Point mutants of a minibinder against UPF0102 protein H0W16_04195

The target was UPF0102 protein H0W16_04195 from Actinomycetota.

Target sequence: MNHGERAAARHYRLRGYRIVGANVRAGGHELDLVVRRGRRLVFVEVKERARDGFGGAAGAVDREKRRRVRRAAASWMQANPESAELEIGFEVAAITDGRLERLAFDMLEE

Starting binder sequence: SFRRKADSHFTQAMLLFSLNGFEKEWEPFRKKAKKVRALKGEEEFLSESIEILKELRDFLKENPPENELAQALIKAIEKSIEEFKEERERVRAA

Modelled complex:
Amino acid sequence: MNHGERAAARHYRLRGYRIVGANVRAGGHELDLVVRRGRRLVFVEVKERARDGFGGAAGAVDREKRRRVRRAAASWMQANPESAELEIGFEVAAITDGRLERLAFDMLEE
Amino acid sequence: SFRRKADSHFTQAMLLFSLNGFEKEWEPFRKKAKKVRALKGEEEFLSESIEILKELRDFLKENPPENELAQALIKAIEKSIEEFKEERERVRAA
């Protein structure tokens, strides 16, 4: 895992999540983190910007990235079909200048 | 929460539709899911969610992808329909 991914993993662990997958190859893409807390399962995309980055790490995940994440998450879930019983969510762990924000990203948007 | 559970089922259905070439069939469901998400009344939300979940269940049973995830989702949806019905009765009785 890179620095940003380790920071995100720590952030989720401190909030009661277990890391159930890291840098997982699925559907021709790599899922950054898959985390679980009770019945909540979250696919996490980590975005990191340099301290001098313009606009920070916050922002919408574009249409093509959504397609890649959908395919990867679906492939992971096919390999883990019991996950259908869990409450599935998607988040971006946006890291700007060392600060991490968790942003929901909506998979019902196309 | 019931809202999060509904969103999860809609999201999982979308993932399955995307993998199995059902993008065209997903669009009507996506529109319904977004409308239901915006409903403020709890009974109204529960009632509309039950109808969409039944439609999803029926579509998946009629057009089953060949994978265990689809069968697991059908079971989870059926369980949720019953839970949503029970909650709706609680809301109506209050």

Binding was judged from the interfaces of predicted structures, so both structures and outcomes were computed, not measured.

1. The mutation E68R, in helix 4 of the starting binder, left it about as likely to bind, by the model. Glutamate and arginine both rested against target P81. Since reversing the charge made little difference, charge probably mattered little at this position. The starting sequence remained the working design.

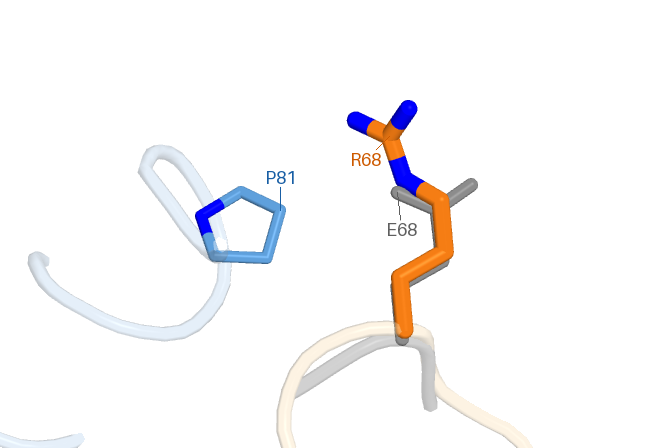
Binder mutation E68R beside target P81, with the old side chain in gray, the new one in orange and target residues in blue. Throughout, dashed lines are the polar contacts of just the one model drawn; a bond that most other predictions lack is treated as absent in the text.

2. A72V, also in helix 4, made the binder more likely to bind in the model. Alanine had only grazed target P81 and A84, whereas valine packed against both and reached E85. The larger, branched side chain probably filled space that alanine left open. Elsewhere, binder S8 and Q12 lost hydrogen bonds to the backbone of target L86 and A84, respectively, and binder W26 lost contact with target L108. This mutant became the working design.

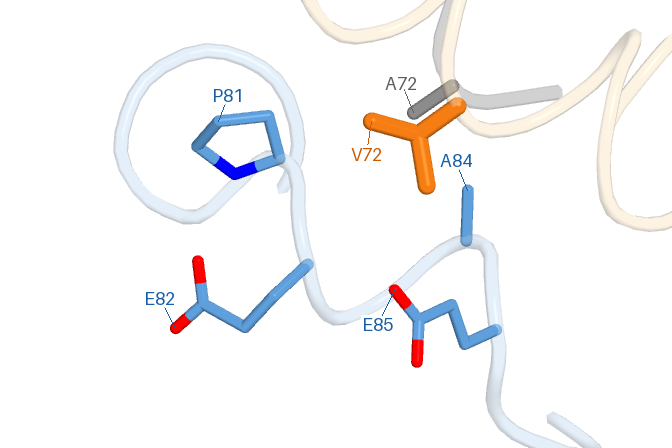
Binder mutation A72V with target P81, E82, A84 and E85.

3. With L15R in helix 1, predicted binding became far less likely. Leucine had lain against R70 and A74 on a target helix. The mutant could not be placed on the target with confidence, so its contacts were unknown. A plausible explanation is that arginine brought a charge into a closely packed site, near the like charge of target R70. Leucine was retained.

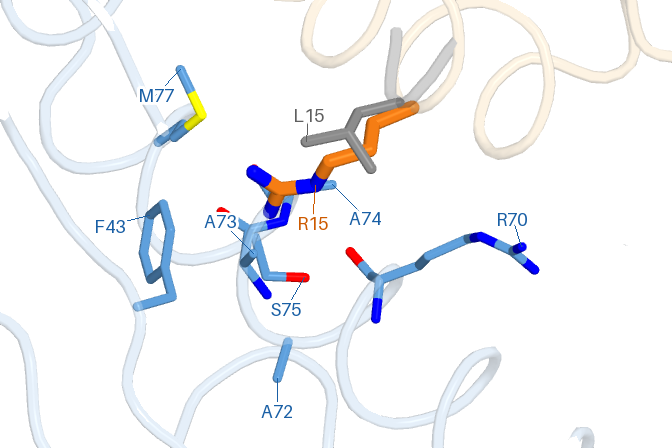
Binder mutation L15R, superimposed on the earlier design's pose, with target residues including R70, A73, A74 and M77.

4. The helix 4 mutant L69Y was about as likely to bind as the working design, according to the model. Tyrosine preserved leucine's contacts with target M77, Q78 and P81 and added A84. Binder Q12 regained its hydrogen bond to the target A84 backbone but left target M77, while binder L15 and W26 picked up target A73 and L108, respectively. The site apparently had room for a ring without benefiting from it, and the mutation was not kept.

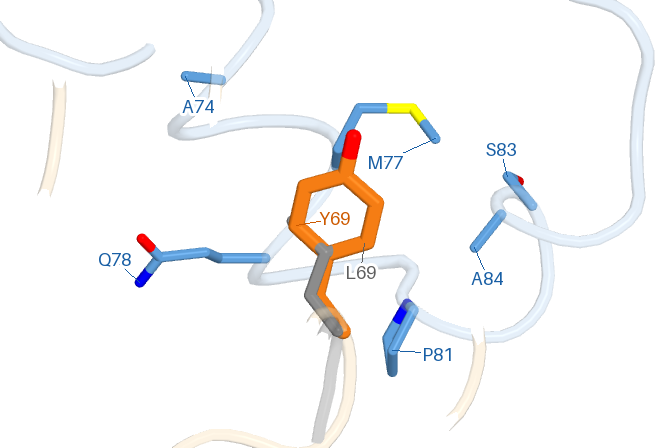
Binder mutation L69Y with target residues including M77, Q78, P81 and A84.

5. A33I, in helix 2, raised the modelled likelihood of binding. Alanine had made no consistent contact with the target, and isoleucine only brushed target L108. Binder D7 also came to rest on L108, while the salt bridge between binder K34 and target E109 disappeared. These contacts did not clearly explain the gain, although the larger hydrophobic side chain may have steadied the binder surface facing L108. The working design now carried both A33I and A72V.

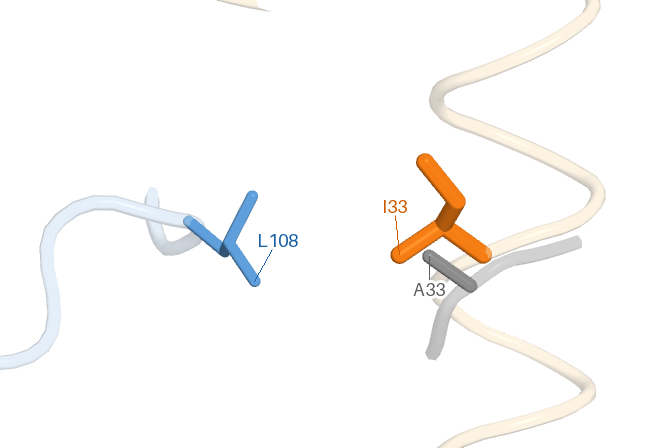
Binder mutation A33I beside target L108.

6. The model rated R37Y, in helix 2, less likely to bind. Arginine had formed a salt bridge with target D106 and packed against L108, and tyrosine kept only the packing. Binder D7 and F10 also lost contact with target L108, though binder M14 gained it. A neutral ring cannot replace a charge pair, so the missing salt bridge was a likely cause. The working design kept its arginine.

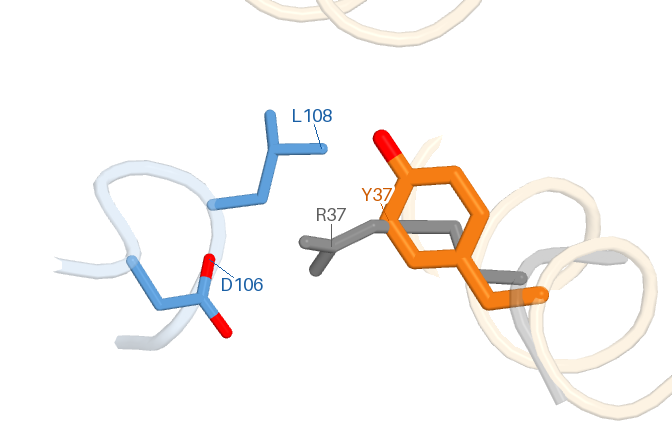
Binder mutation R37Y with target D106 and L108.

7. L69K, in helix 4, gave a mutant that was far less likely to bind, by the model. Leucine had spanned target M77, Q78 and P81, but lysine held only M77, and binder V72 lost its contact with target E85. A hydrogen bond from binder Q12 to the target A84 backbone and packing of binder M14 against target L108 did not compensate. Given that tyrosine was tolerated, the problem was probably a charged group on a largely nonpolar patch. The mutation was dropped.

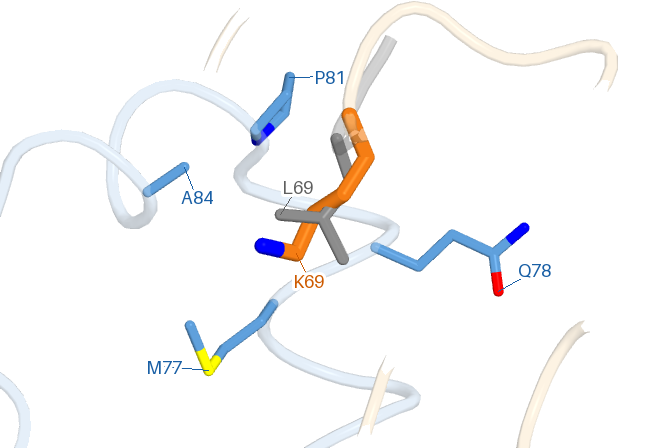
Binder mutation L69K with target M77, Q78, P81 and A84.

8. The predicted likelihood of binding was essentially unchanged by L15M in helix 1. Methionine retained leucine's contacts with target R70 and A74 and extended to the strand residues I88 and F90. Binder M14 and V72 also gained contacts with target L108 and E82, respectively. Unlike arginine, a flexible nonpolar side chain appeared to suit this site, but its extra reach brought no advantage, and leucine stayed.

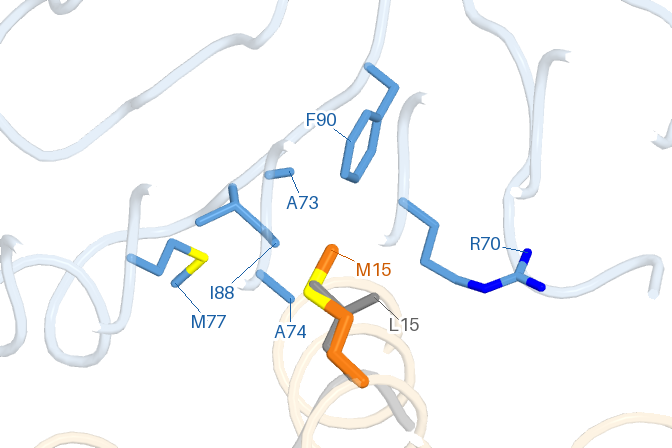
Binder mutation L15M with target R70, A73, A74, M77, I88 and F90.

9. E68Q, in helix 4, made binding neither more nor less likely in the model. Glutamine lay against target P81 as glutamate had, and no other contact changed. Removing the charge thus had as little effect as reversing it, consistent with a contact that required no particular charge. The working design was left as it was.

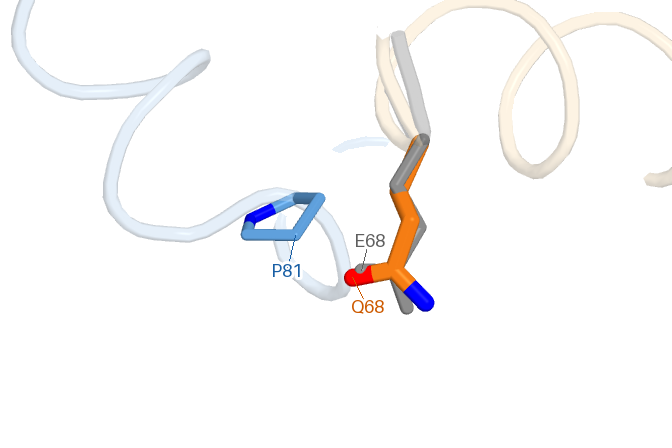
Binder mutation E68Q beside target P81.

10. In helix 1, R4Y left the computed likelihood of binding about level. Arginine had packed against target R40 and E87, forming a salt bridge with E87 while sitting near the positive charge of R40. Tyrosine made only glancing contact with E87, and binder K5 gained a backbone hydrogen bond to that target residue. Losing an attraction and a repulsion together may have had little net effect. The mutation was not carried forward.

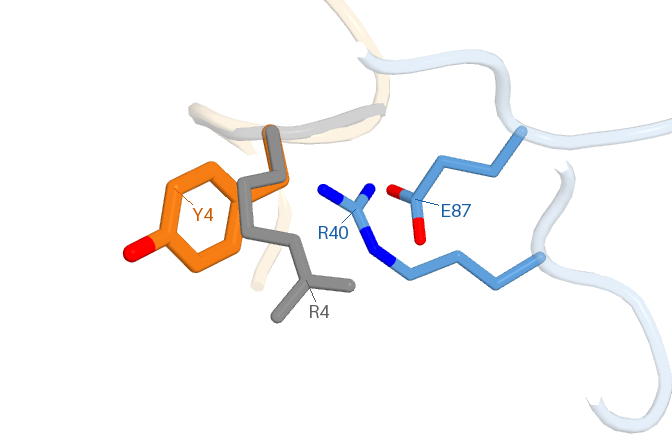
Binder mutation R4Y with target R40 and E87.

11. The helix 1 mutant D7V was predicted to be about as likely to bind as the working design. Aspartate had packed against target L108, whereas valine scarcely reached it, and binder M14 gained contact with L108. Although valine is chemically a better partner for leucine, it seemed poorly placed to exploit that here. Aspartate was retained.

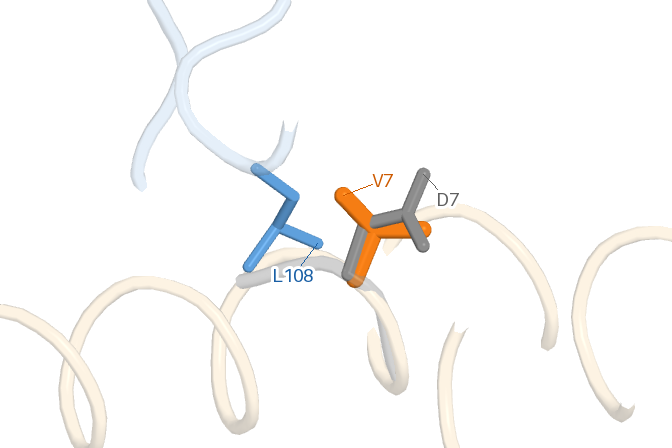
Binder mutation D7V beside target L108.

12. L73G, in helix 4, had no appreciable effect on the modelled likelihood of binding. Both leucine and glycine made only marginal contact with target A84. Binder Q12 and L19 lost their packing against target A84 and Q78, respectively, at no evident cost. The leucine side chain probably contributed little to the interface, though glycine generally destabilizes helices. The working design did not change.

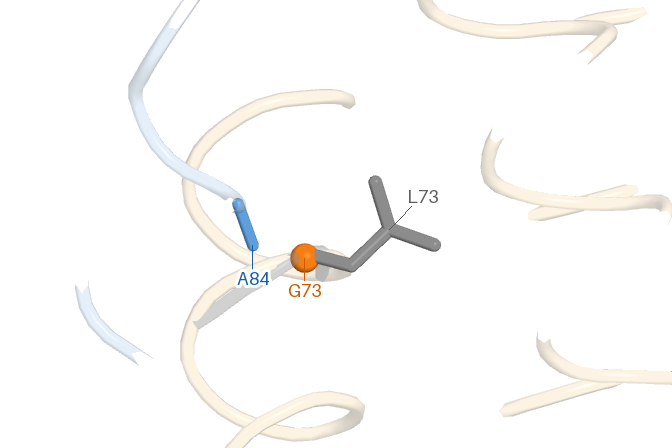
Binder mutation L73G beside target A84.

13. With R30Y in helix 2, the binder was less likely to bind, by the model. Arginine had formed a salt bridge with target E110. Tyrosine instead lay against E110 and hydrogen-bonded to the backbone of target L108, which binder M14 now also touched. As at binder position 37, the result suggested that a charge pair with this acidic end of the target was worth more than the neutral contacts replacing it. The mutant was set aside.

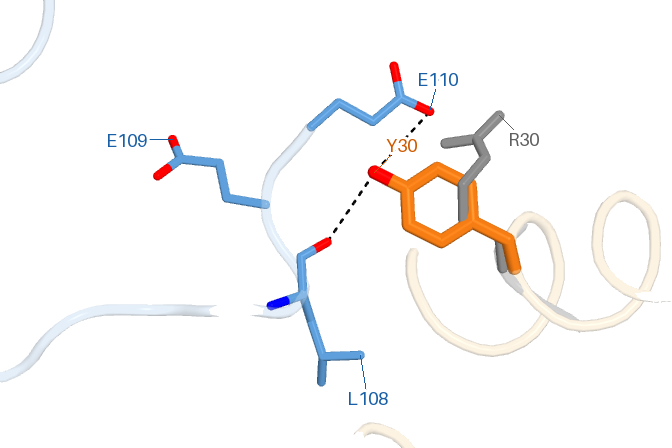
Binder mutation R30Y with target L108, E109 and E110.

14. By the model, E68M in helix 4 left the binder about equally likely to bind. Methionine sat against target P81, as glutamate, arginine and glutamine had. A nonpolar side chain therefore did no better than charged or polar ones, which pointed to an undemanding position at the edge of the interface. Glutamate stayed in the working design.

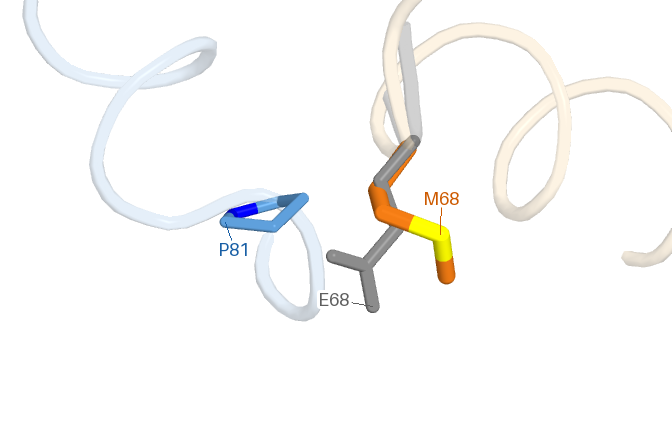
Binder mutation E68M beside target P81.

15. The helix 4 mutation L73F hardly altered the predicted likelihood of binding. Phenylalanine, like leucine, only skimmed target A84, and binder Q12 lost its packing against that residue. The ring apparently found no further target surface to cover, and the mutation was not adopted.

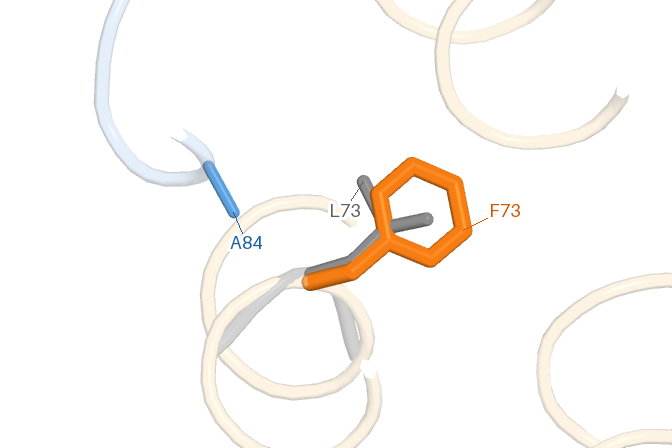
Binder mutation L73F beside target A84.

16. L73Y, at the same position, was about as likely to bind as the working design in the model. Contact with target A84 remained faint, while target L108 gained binder M14 as a partner and lost binder D7. Side chains from glycine to tyrosine had given similar outcomes, suggesting that this position was too peripheral for size to matter. Leucine was kept.

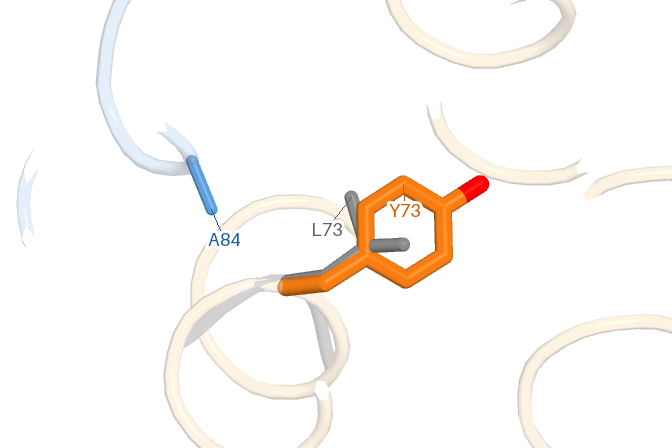
Binder mutation L73Y beside target A84.

17. After L69M in helix 4, the computed likelihood of binding stayed much the same. Methionine covered target M77, Q78 and P81 just as leucine had, and binder Q12 gained a hydrogen bond to the target A84 backbone. Together with the tyrosine and lysine mutants, this suggested that the site needed an uncharged, largely hydrophobic side chain but accepted several shapes. The mutation was not retained.

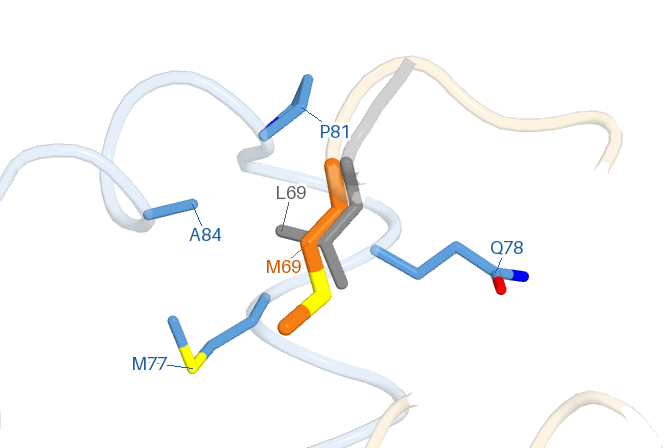
Binder mutation L69M with target M77, Q78, P81 and A84.

The best design of the series was the working design carrying A33I and A72V. By the model, it was far more likely to bind than the starting binder, and its interface was predicted with confidence.

Final binder sequence: SFRRKADSHFTQAMLLFSLNGFEKEWEPFRKKIKKVRALKGEEEFLSESIEILKELRDFLKENPPENELAQVLIKAIEKSIEEFKEERERVRAA

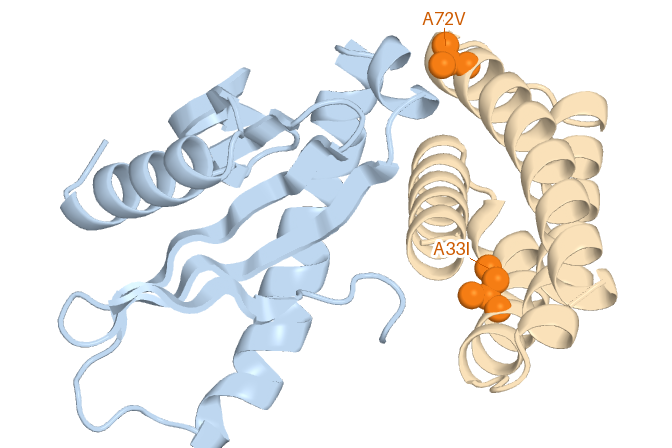
The final complex, with the target in pale blue, the binder in pale orange and the side chains from A33I and A72V as orange spheres.

Overall, the predictions favored hydrophobic coverage of the target's helical surface from R70 to E85. This meant leucine or methionine at binder position 15, leucine, methionine or tyrosine at 69, and valine over alanine at 72. Isoleucine was also preferred to alanine at binder position 33, near target L108, for less clear reasons. In helix 1, binder S8 and Q12 hydrogen-bonded to the backbone of target I88 and L86, respectively, and binder F10, M14 and L19 supplied further packing, although none of these was tested by mutation.

At the target's acidic end, the predictions favored arginine at binder positions 30 and 37, paired with target E110 and D106, respectively. Binder positions 4, 7, 68 and 73 were indifferent to the replacements tried. The changes to avoid, by the model, were exchanging R30 or R37 for tyrosine and, above all, placing a positive charge at binder position 15 or 69.